# Side-chain edits in a minibinder against DNA polymerase III subunit chi

The target is the chi subunit of DNA polymerase III from Burkholderiales. Its site combines helix, strand and loop segments, with aromatic and aliphatic side chains lying among arginines.

Target sequence: MTAVAFHFNVPDRRAYTCRLLRKAYRAGARVVVTGESAQLAELDRLLWTFEALEFIPHWRGPSVNELPARLQSTPVLLTTGHSARFGHEVLVNLGRDVPQAYGQYARVIEVVGRDDFDRDGARGRWRQYSAEGCPIERHEVGG

Starting design, a helical minibinder of 76 residues: MSIEEKDKKFLELAESKKVEDLSTEELEEIMDLAHELGLYYAQANKEGTLDDEQKEFFKKIIRTNFFVVEELKKRQ

The predicted pose of the binder on its target:
Amino acid sequence: MTAVAFHFNVPDRRAYTCRLLRKAYRAGARVVVTGESAQLAELDRLLWTFEALEFIPHWRGPSVNELPARLQSTPVLLTTGHSARFGHEVLVNLGRDVPQAYGQYARVIEVVGRDDFDRDGARGRWRQYSAEGCPIERHEVGG
Amino acid sequence: MSIEEKDKKFLELAESKKVEDLSTEELEEIMDLAHELGLYYAQANKEGTLDDEQKEFFKKIIRTNFFVVEELKKRQ
């Protein structure tokens, strides 16, 4: 059963996601981040600059199916075509829809900004996860 | 291109000019090399197979790409 955590009131979704990925990486977790390609491209660049001298190993591509064989151990994948086929246990969703086949992950993390556009989308996704029987946690990010 | 060839190419580009004087195409090439080399060196570092010189080169890749990405952001 996939557990879902909503992180609400996030002032900067991209910076917050970088900190989540750093925490996950340091804890040895393997994470897929999904969303729109433009969001993922910006996150890719931000992962290089948000913390000087620390590199979080990551790969970005359109689909996990395109991950080179030599890179299958990469702990962080940024991709619209997400999959847990290489054992990543956490999915971070930056997109507007509930990710297809999210049940393949142990956890889904939803990162929700402060504006109405993000909040409205998140309410819809919350209802869908709830209707599908997922346990849901709420985390209010201080602001 | 082998890792050794990518190391050499990265250094040639990154040391040819100041970051602000590199073309956008050169910056993007450095960024692509830094990304691939970064993954290679991160895996080797995790396995404990890097010597001190290689660890210093790994730090150079990370630091250089920090400035490359910052410069590309300014040009947007």

All structures and binding outcomes here are predicted rather than measured. Each mutant is made from and compared with the reference, the best design so far. Edited positions always belong to the binder.

## 1. Leu39→Lys

With Leu39→Lys in helix 2, the mutant is predicted to bind worse. Leu39 rests against target Phe55, Pro57, His58 and Leu71, whereas the lysine mutant has no reliable pose. A charge is probably costly on this largely nonpolar surface.

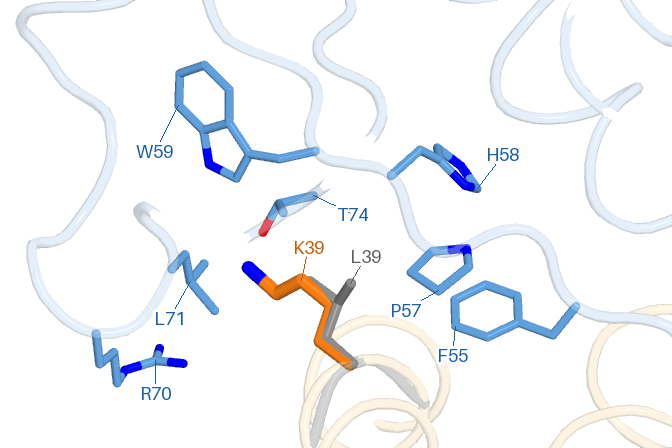
Leu39→Lys overlaid on the reference pose, with the old side chain gray, the new one orange and target residues, including Phe55, Pro57 and Leu71, blue. In every panel, a dashed line is a polar contact in that particular model; the text goes by what most predictions agree on, which may be fewer bonds.

## 2. Phe58→Leu and Ile62→Val

Phe58→Leu and Ile62→Val, both in helix 3, give a mutant that is predicted to bind better and becomes the reference. Leu58 only grazes target Phe55, against which Phe58 packed. Val62 keeps the isoleucine's contact with Phe55 and exchanges target Leu53 for Trp48.

The pose also shifts. Binder Ala42 and Lys46 gain hydrogen bonds to target Tyr25, binder His35 moves from target His58 to Leu71, and binder Lys6 leaves the like charge of target Arg70. Smaller side chains may let the helices settle differently, but neither edit is tested alone.

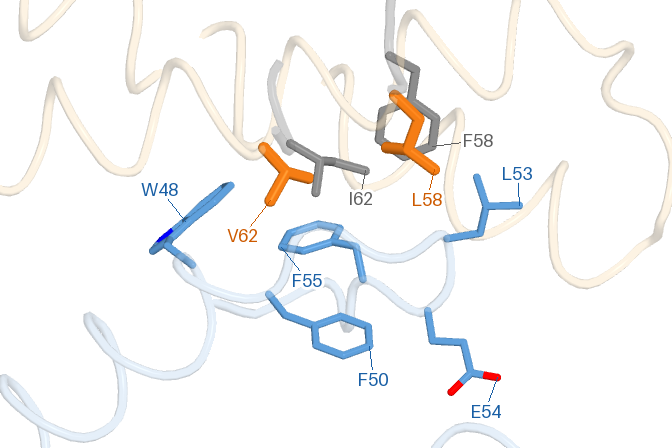
Phe58→Leu and Ile62→Val with target Trp48, Leu53 and Phe55.

## 3. Ala42→Ser

The helix 2 mutant Ala42→Ser is predicted to bind far worse. Ala42 lies against target Pro57 and makes a backbone hydrogen bond to target Tyr25. With serine, the binder cannot be placed confidently, perhaps because the hydroxyl sheds water in a tight space without finding a partner.

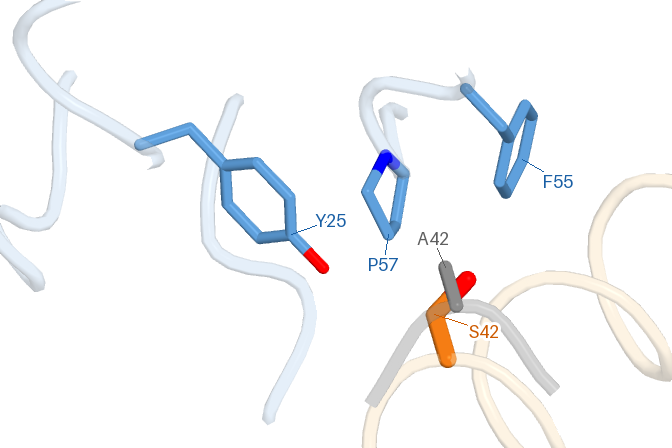
Ala42→Ser beside target Tyr25, Phe55 and Pro57.

## 4. Leu58→Lys and Lys59→Met

Predicted binding is much worse when Leu58→Lys is paired with Lys59→Met. In the reference, Leu58 brushes target Phe55 and Lys59 leans on target Leu53. The mutant's pose is uncertain. Moving a charge toward Phe55 could be responsible, though the two effects cannot be separated.

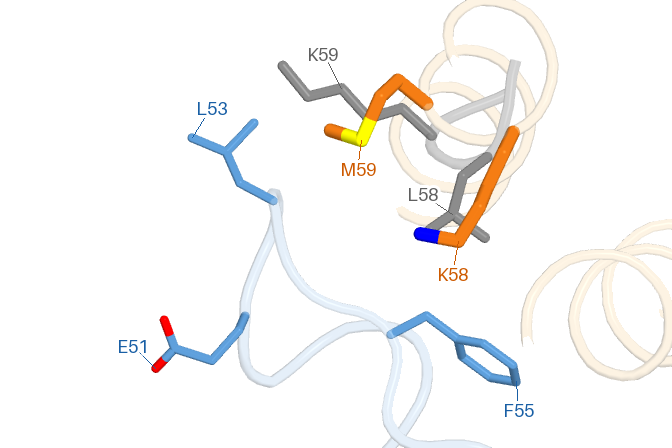
Leu58→Lys and Lys59→Met near target Glu51, Leu53 and Phe55.

## 5. Phe66→Tyr and Glu70→Tyr

The mutant carrying Phe66→Tyr and Glu70→Tyr in helix 3 is predicted to bind far worse. Phe66 contacts target Trp48 and Thr49, while Glu70 forms a salt bridge with target Arg45. No dependable pose emerges with the tyrosines. The added hydroxyl at 66, the lost charge at 70, or both may contribute.

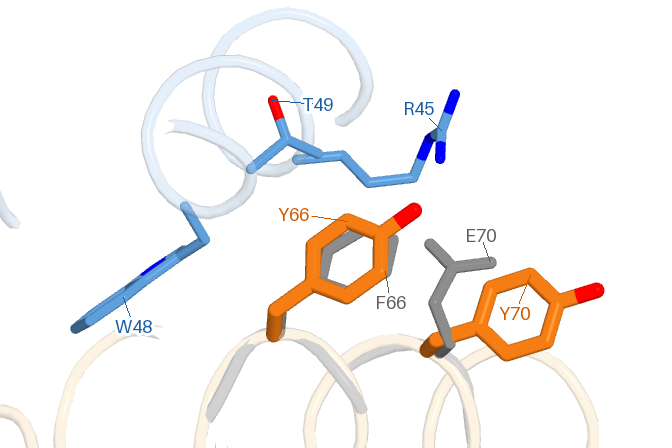
Phe66→Tyr and Glu70→Tyr overlaid on the reference pose, with target Arg45, Trp48 and Thr49.

## 6. Glu36→Leu

With Glu36→Leu in helix 2, the mutant is predicted to bind far better, and the edit is carried forward. Glu36 forms a salt bridge with target Arg70. Leucine gives that up but still lies along Arg70 and also reaches target Leu71.

Elsewhere, binder Lys59 and Val62 gain contact with target Ala52, binder Leu39 loses Leu71, and binder Lys73 moves away from the like charge of target Arg45. In this background, nonpolar packing seems to outweigh a salt bridge that water may weaken.

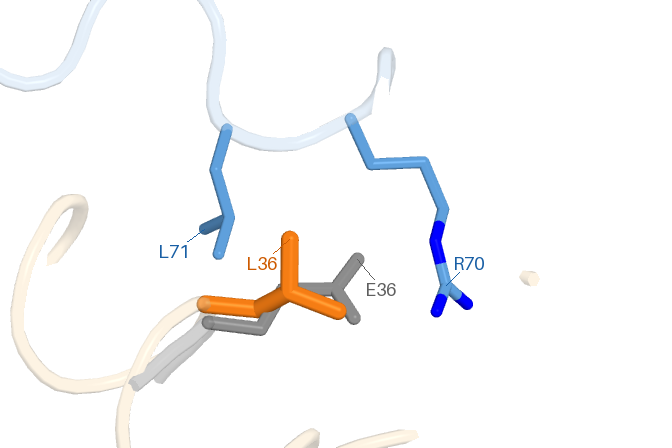
Glu36→Leu beside target Arg70 and Leu71.

## 7. Lys46→Arg and Asn65→Phe

Together, Lys46→Arg in helix 2 and Asn65→Phe in helix 3 make predicted binding much worse. Lys46 rests on target Tyr25 and hydrogen-bonds to its backbone, and Asn65 meets target Trp48. The mutant has no trustworthy placement. Both replacements are bulkier, so either might crowd its site.

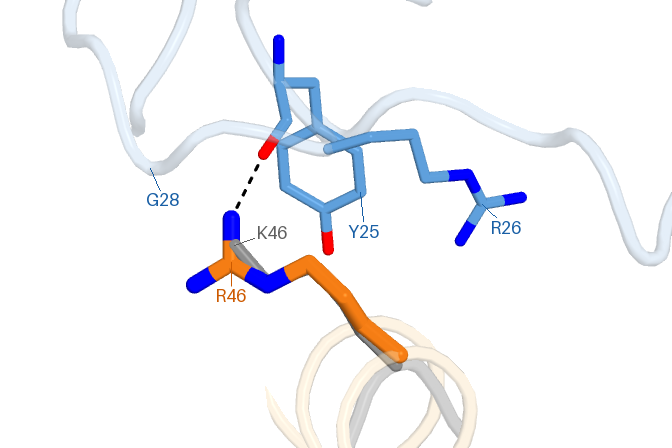
Lys46→Arg with target Tyr25, Arg26 and Gly28.

## 8. Lys55→Leu

The Lys55→Leu mutant, altered in helix 3, is predicted to bind far worse. Lys55 lies against target Leu53, and its replacement leaves the pose unresolved. Leucine would ordinarily suit such a neighbor, so the contacts do not explain the loss.

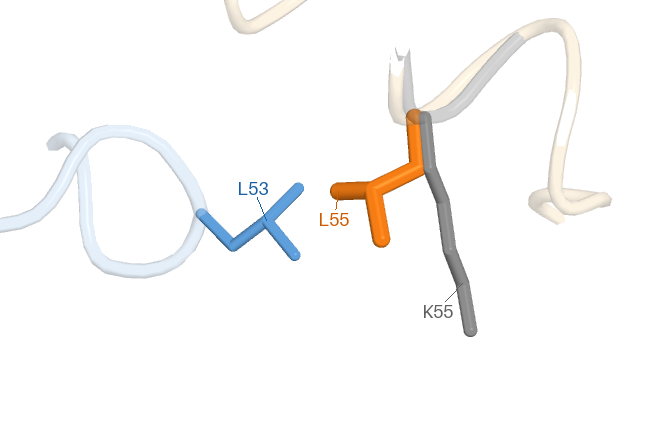
Lys55→Leu overlaid on the reference pose next to target Leu53.

## 9. Lys59→Tyr

Lys59→Tyr yields a mutant predicted to bind much worse. The lysine spans target Ala52 and Leu53, whereas tyrosine touches only Ala52. A rigid ring may fit this loop poorly, although the lost contact alone is a weak explanation for so large an effect.

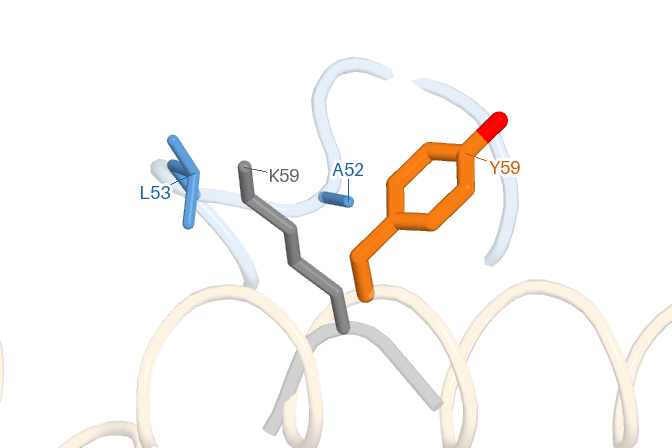
Lys59→Tyr with target Ala52 and Leu53.

## 10. Leu36→Glu and Lys46→Tyr

Combining Leu36→Glu with Lys46→Tyr makes predicted binding far worse. The edits replace the leucine lying on target Arg70 and Leu71 and the lysine bonded to the backbone of target Tyr25. No convincing pose results, and each edit's share of the loss is unknown.

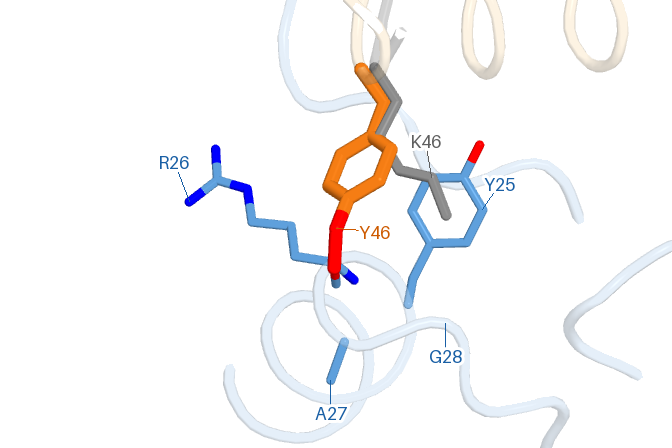
Lys46→Tyr beside target Tyr25, Arg26, Ala27 and Gly28.

## 11. Leu58→Arg

With Leu58→Arg, the binder is predicted to bind far worse. Leu58 now only skims target Ala52 and Leu53, yet the arginine mutant cannot be positioned reliably. Taken with mutant 4, this suggests that a positive charge here is poorly suited to the nonpolar loop nearby.

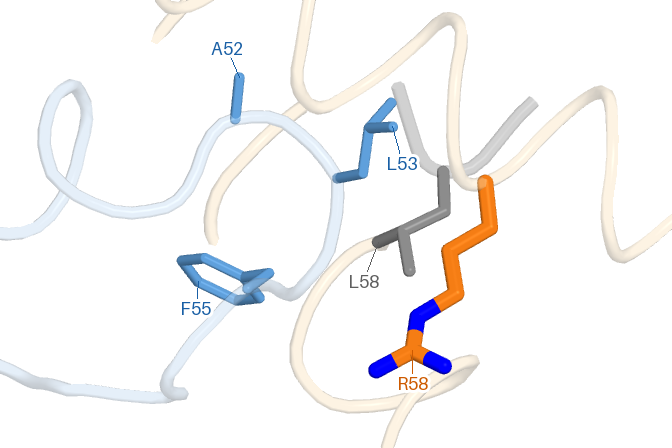
Leu58→Arg near target Ala52, Leu53 and Phe55.

## 12. Ala42→Phe

The Ala42→Phe mutant is predicted to bind much worse. A large ring replaces the methyl group against target Pro57, and the pose becomes uncertain. Since serine is also disfavored, the close approach to target Tyr25 and Pro57 probably requires a side chain both small and nonpolar.

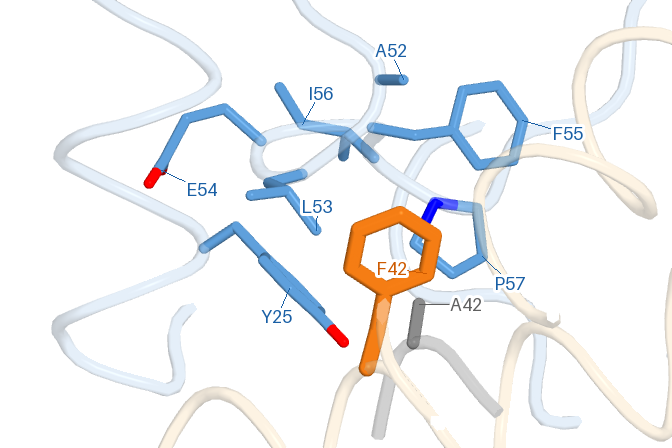
Ala42→Phe among target Tyr25, Leu53, Phe55 and Pro57.

## 13. Val69→Met

Val69→Met in helix 3 gives a mutant that is predicted to bind better and takes over as the reference. Val69 has no consistent target contact at this stage, whereas methionine reaches target Asp44 and Trp48. Its longer, flexible chain likely bridges a gap that valine leaves open.

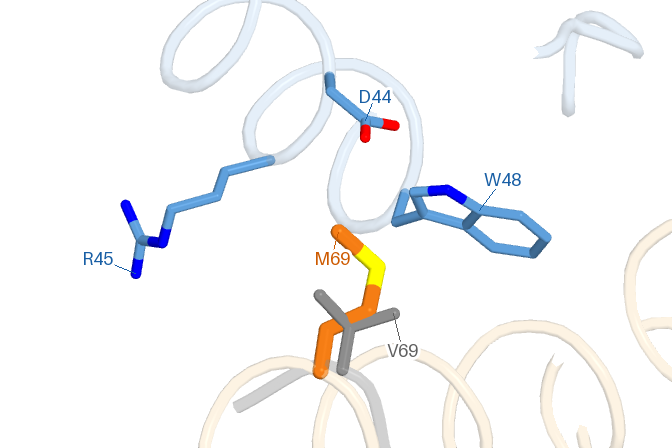
Val69→Met with target Asp44, Arg45 and Trp48.

## 14. Lys59→Thr

Lys59→Thr leaves predicted binding about the same, and the reference keeps lysine. Threonine retains target Ala52 and loses Leu53, just as tyrosine does. The tyrosine penalty therefore more plausibly reflects bulk or shape than the missing contact.

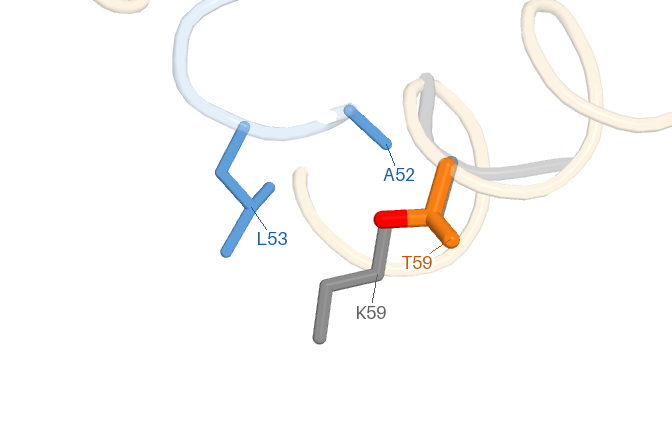
Lys59→Thr beside target Ala52 and Leu53.

## 15. Leu39→Lys

Made in the current reference, the Leu39→Lys mutant is predicted to bind worse. Leu39 contacts target Pro57, Leu71 and Thr74. Lysine keeps only Pro57 and adds a hydrogen bond to target Ser73. Binder Ala42 gains target Phe55 and binder Gln43 hydrogen-bonds to target Tyr25, but binder Phe66 loses target Trp48. The new interactions apparently do not repay the lost packing.

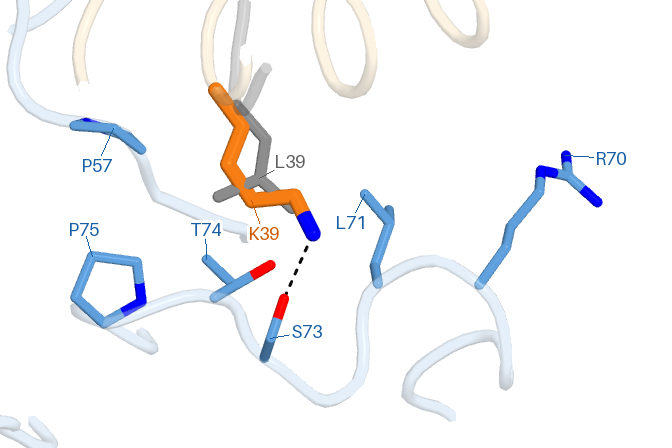
Leu39→Lys among target Pro57, Leu71, Ser73 and Thr74.

## 16. Leu58→Phe

The reversion Leu58→Phe is predicted to bind about as well as the reference and is not retained. Phenylalanine packs against target Leu53 and Phe55, where leucine makes only glancing contact with the loop. This hints that Val62 mattered more in mutant 2, although the background has since changed.

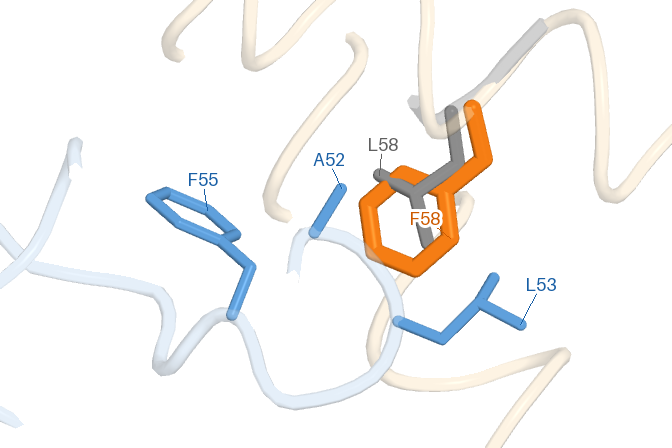
Leu58→Phe with target Ala52, Leu53 and Phe55.

## 17. Leu36→Glu and Gln43→Lys

With Leu36→Glu and Gln43→Lys in helix 2, predicted binding is essentially unchanged, so the reference stands. Glu36 restores the salt bridge to target Arg70 and now also touches target Leu71. Gln43 lightly brushes target Tyr25, Ser73 and Pro75, and Lys43 brushes only Tyr25.

This qualifies mutant 6. Reaching Leu71 may matter more than having leucine at 36, or Lys43 may offset a loss.

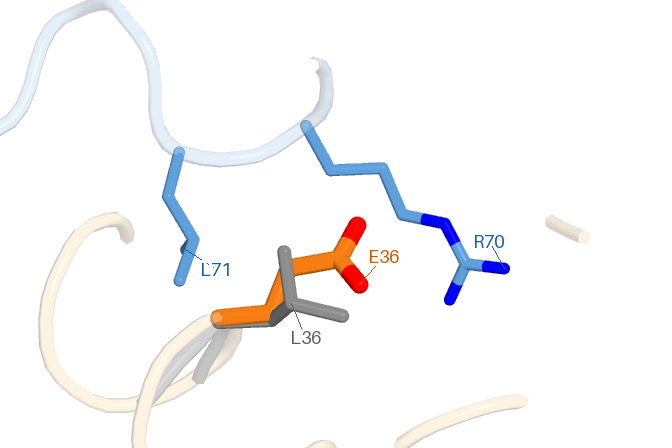
Leu36→Glu next to target Arg70 and Leu71.

## 18. Ala34→Phe

The helix 2 mutant Ala34→Phe is predicted to bind far worse. Alanine scarcely reaches target Trp48, while phenylalanine lies against both Trp48 and target Phe55. The added contacts do not account for the result, though the ring could strain the fit of the helices.

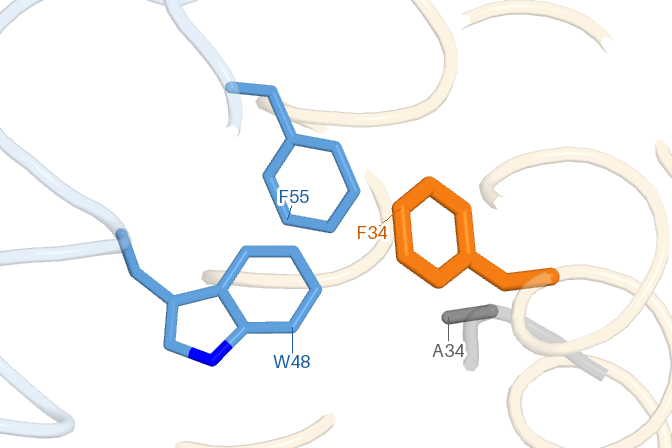
Ala34→Phe with target Trp48 and Phe55.

## The final design and what the target favors

The best design is mutant 13, which carries Glu36→Leu, Phe58→Leu, Ile62→Val and Val69→Met. It is predicted to bind far better than the starting design, with a confidently modelled interface.

Final sequence: MSIEEKDKKFLELAESKKVEDLSTEELEEIMDLAHLLGLYYAQANKEGTLDDEQKEFLKKIVRTNFFVMEELKKRQ

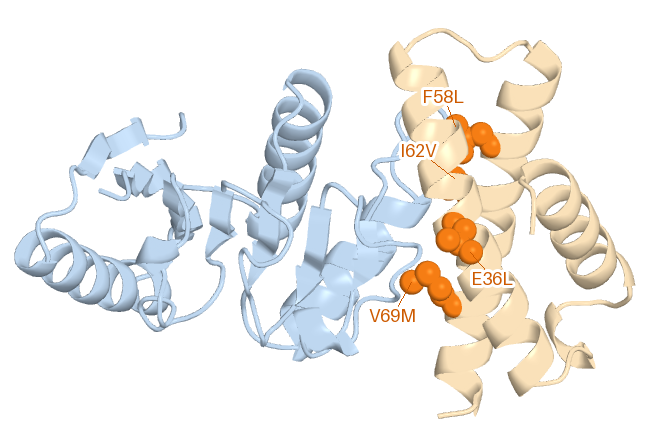
The final complex, with the target pale blue, the binder pale orange and side chains that differ from the start as orange spheres.

On binder helix 2, the predictions favor leucine at 39 against target Pro57, Leu71 and Thr74, and alanine at 42 beside target Tyr25 and Pro57. Position 36 appears to benefit from reaching both target Arg70 and Leu71, as leucine does and glutamate can in one background. Binder Asn45 and Lys46 hydrogen-bond to the target backbone at Leu53 and Tyr25, respectively, though neither is varied alone.

On helix 3, the predictions favor packing around target Trp48, with compact Val62 and long, flexible Met69. Binder Asn65 and Phe66, along with His35 from helix 2, complete that cluster, and binder Glu70 pairs with target Arg45. Along the target loop bearing Ala52 and Leu53, binder position 55 favors lysine over leucine, 58 accepts leucine or phenylalanine, and 59 accepts lysine or threonine.

The predictions disfavor positive charge at binder positions 39 and 58, a hydroxyl at 42, and aromatic bulk at 34, 42 and 59. Extra size appears useful where it spans a gap, as at 69, but more contact does not by itself improve predicted binding.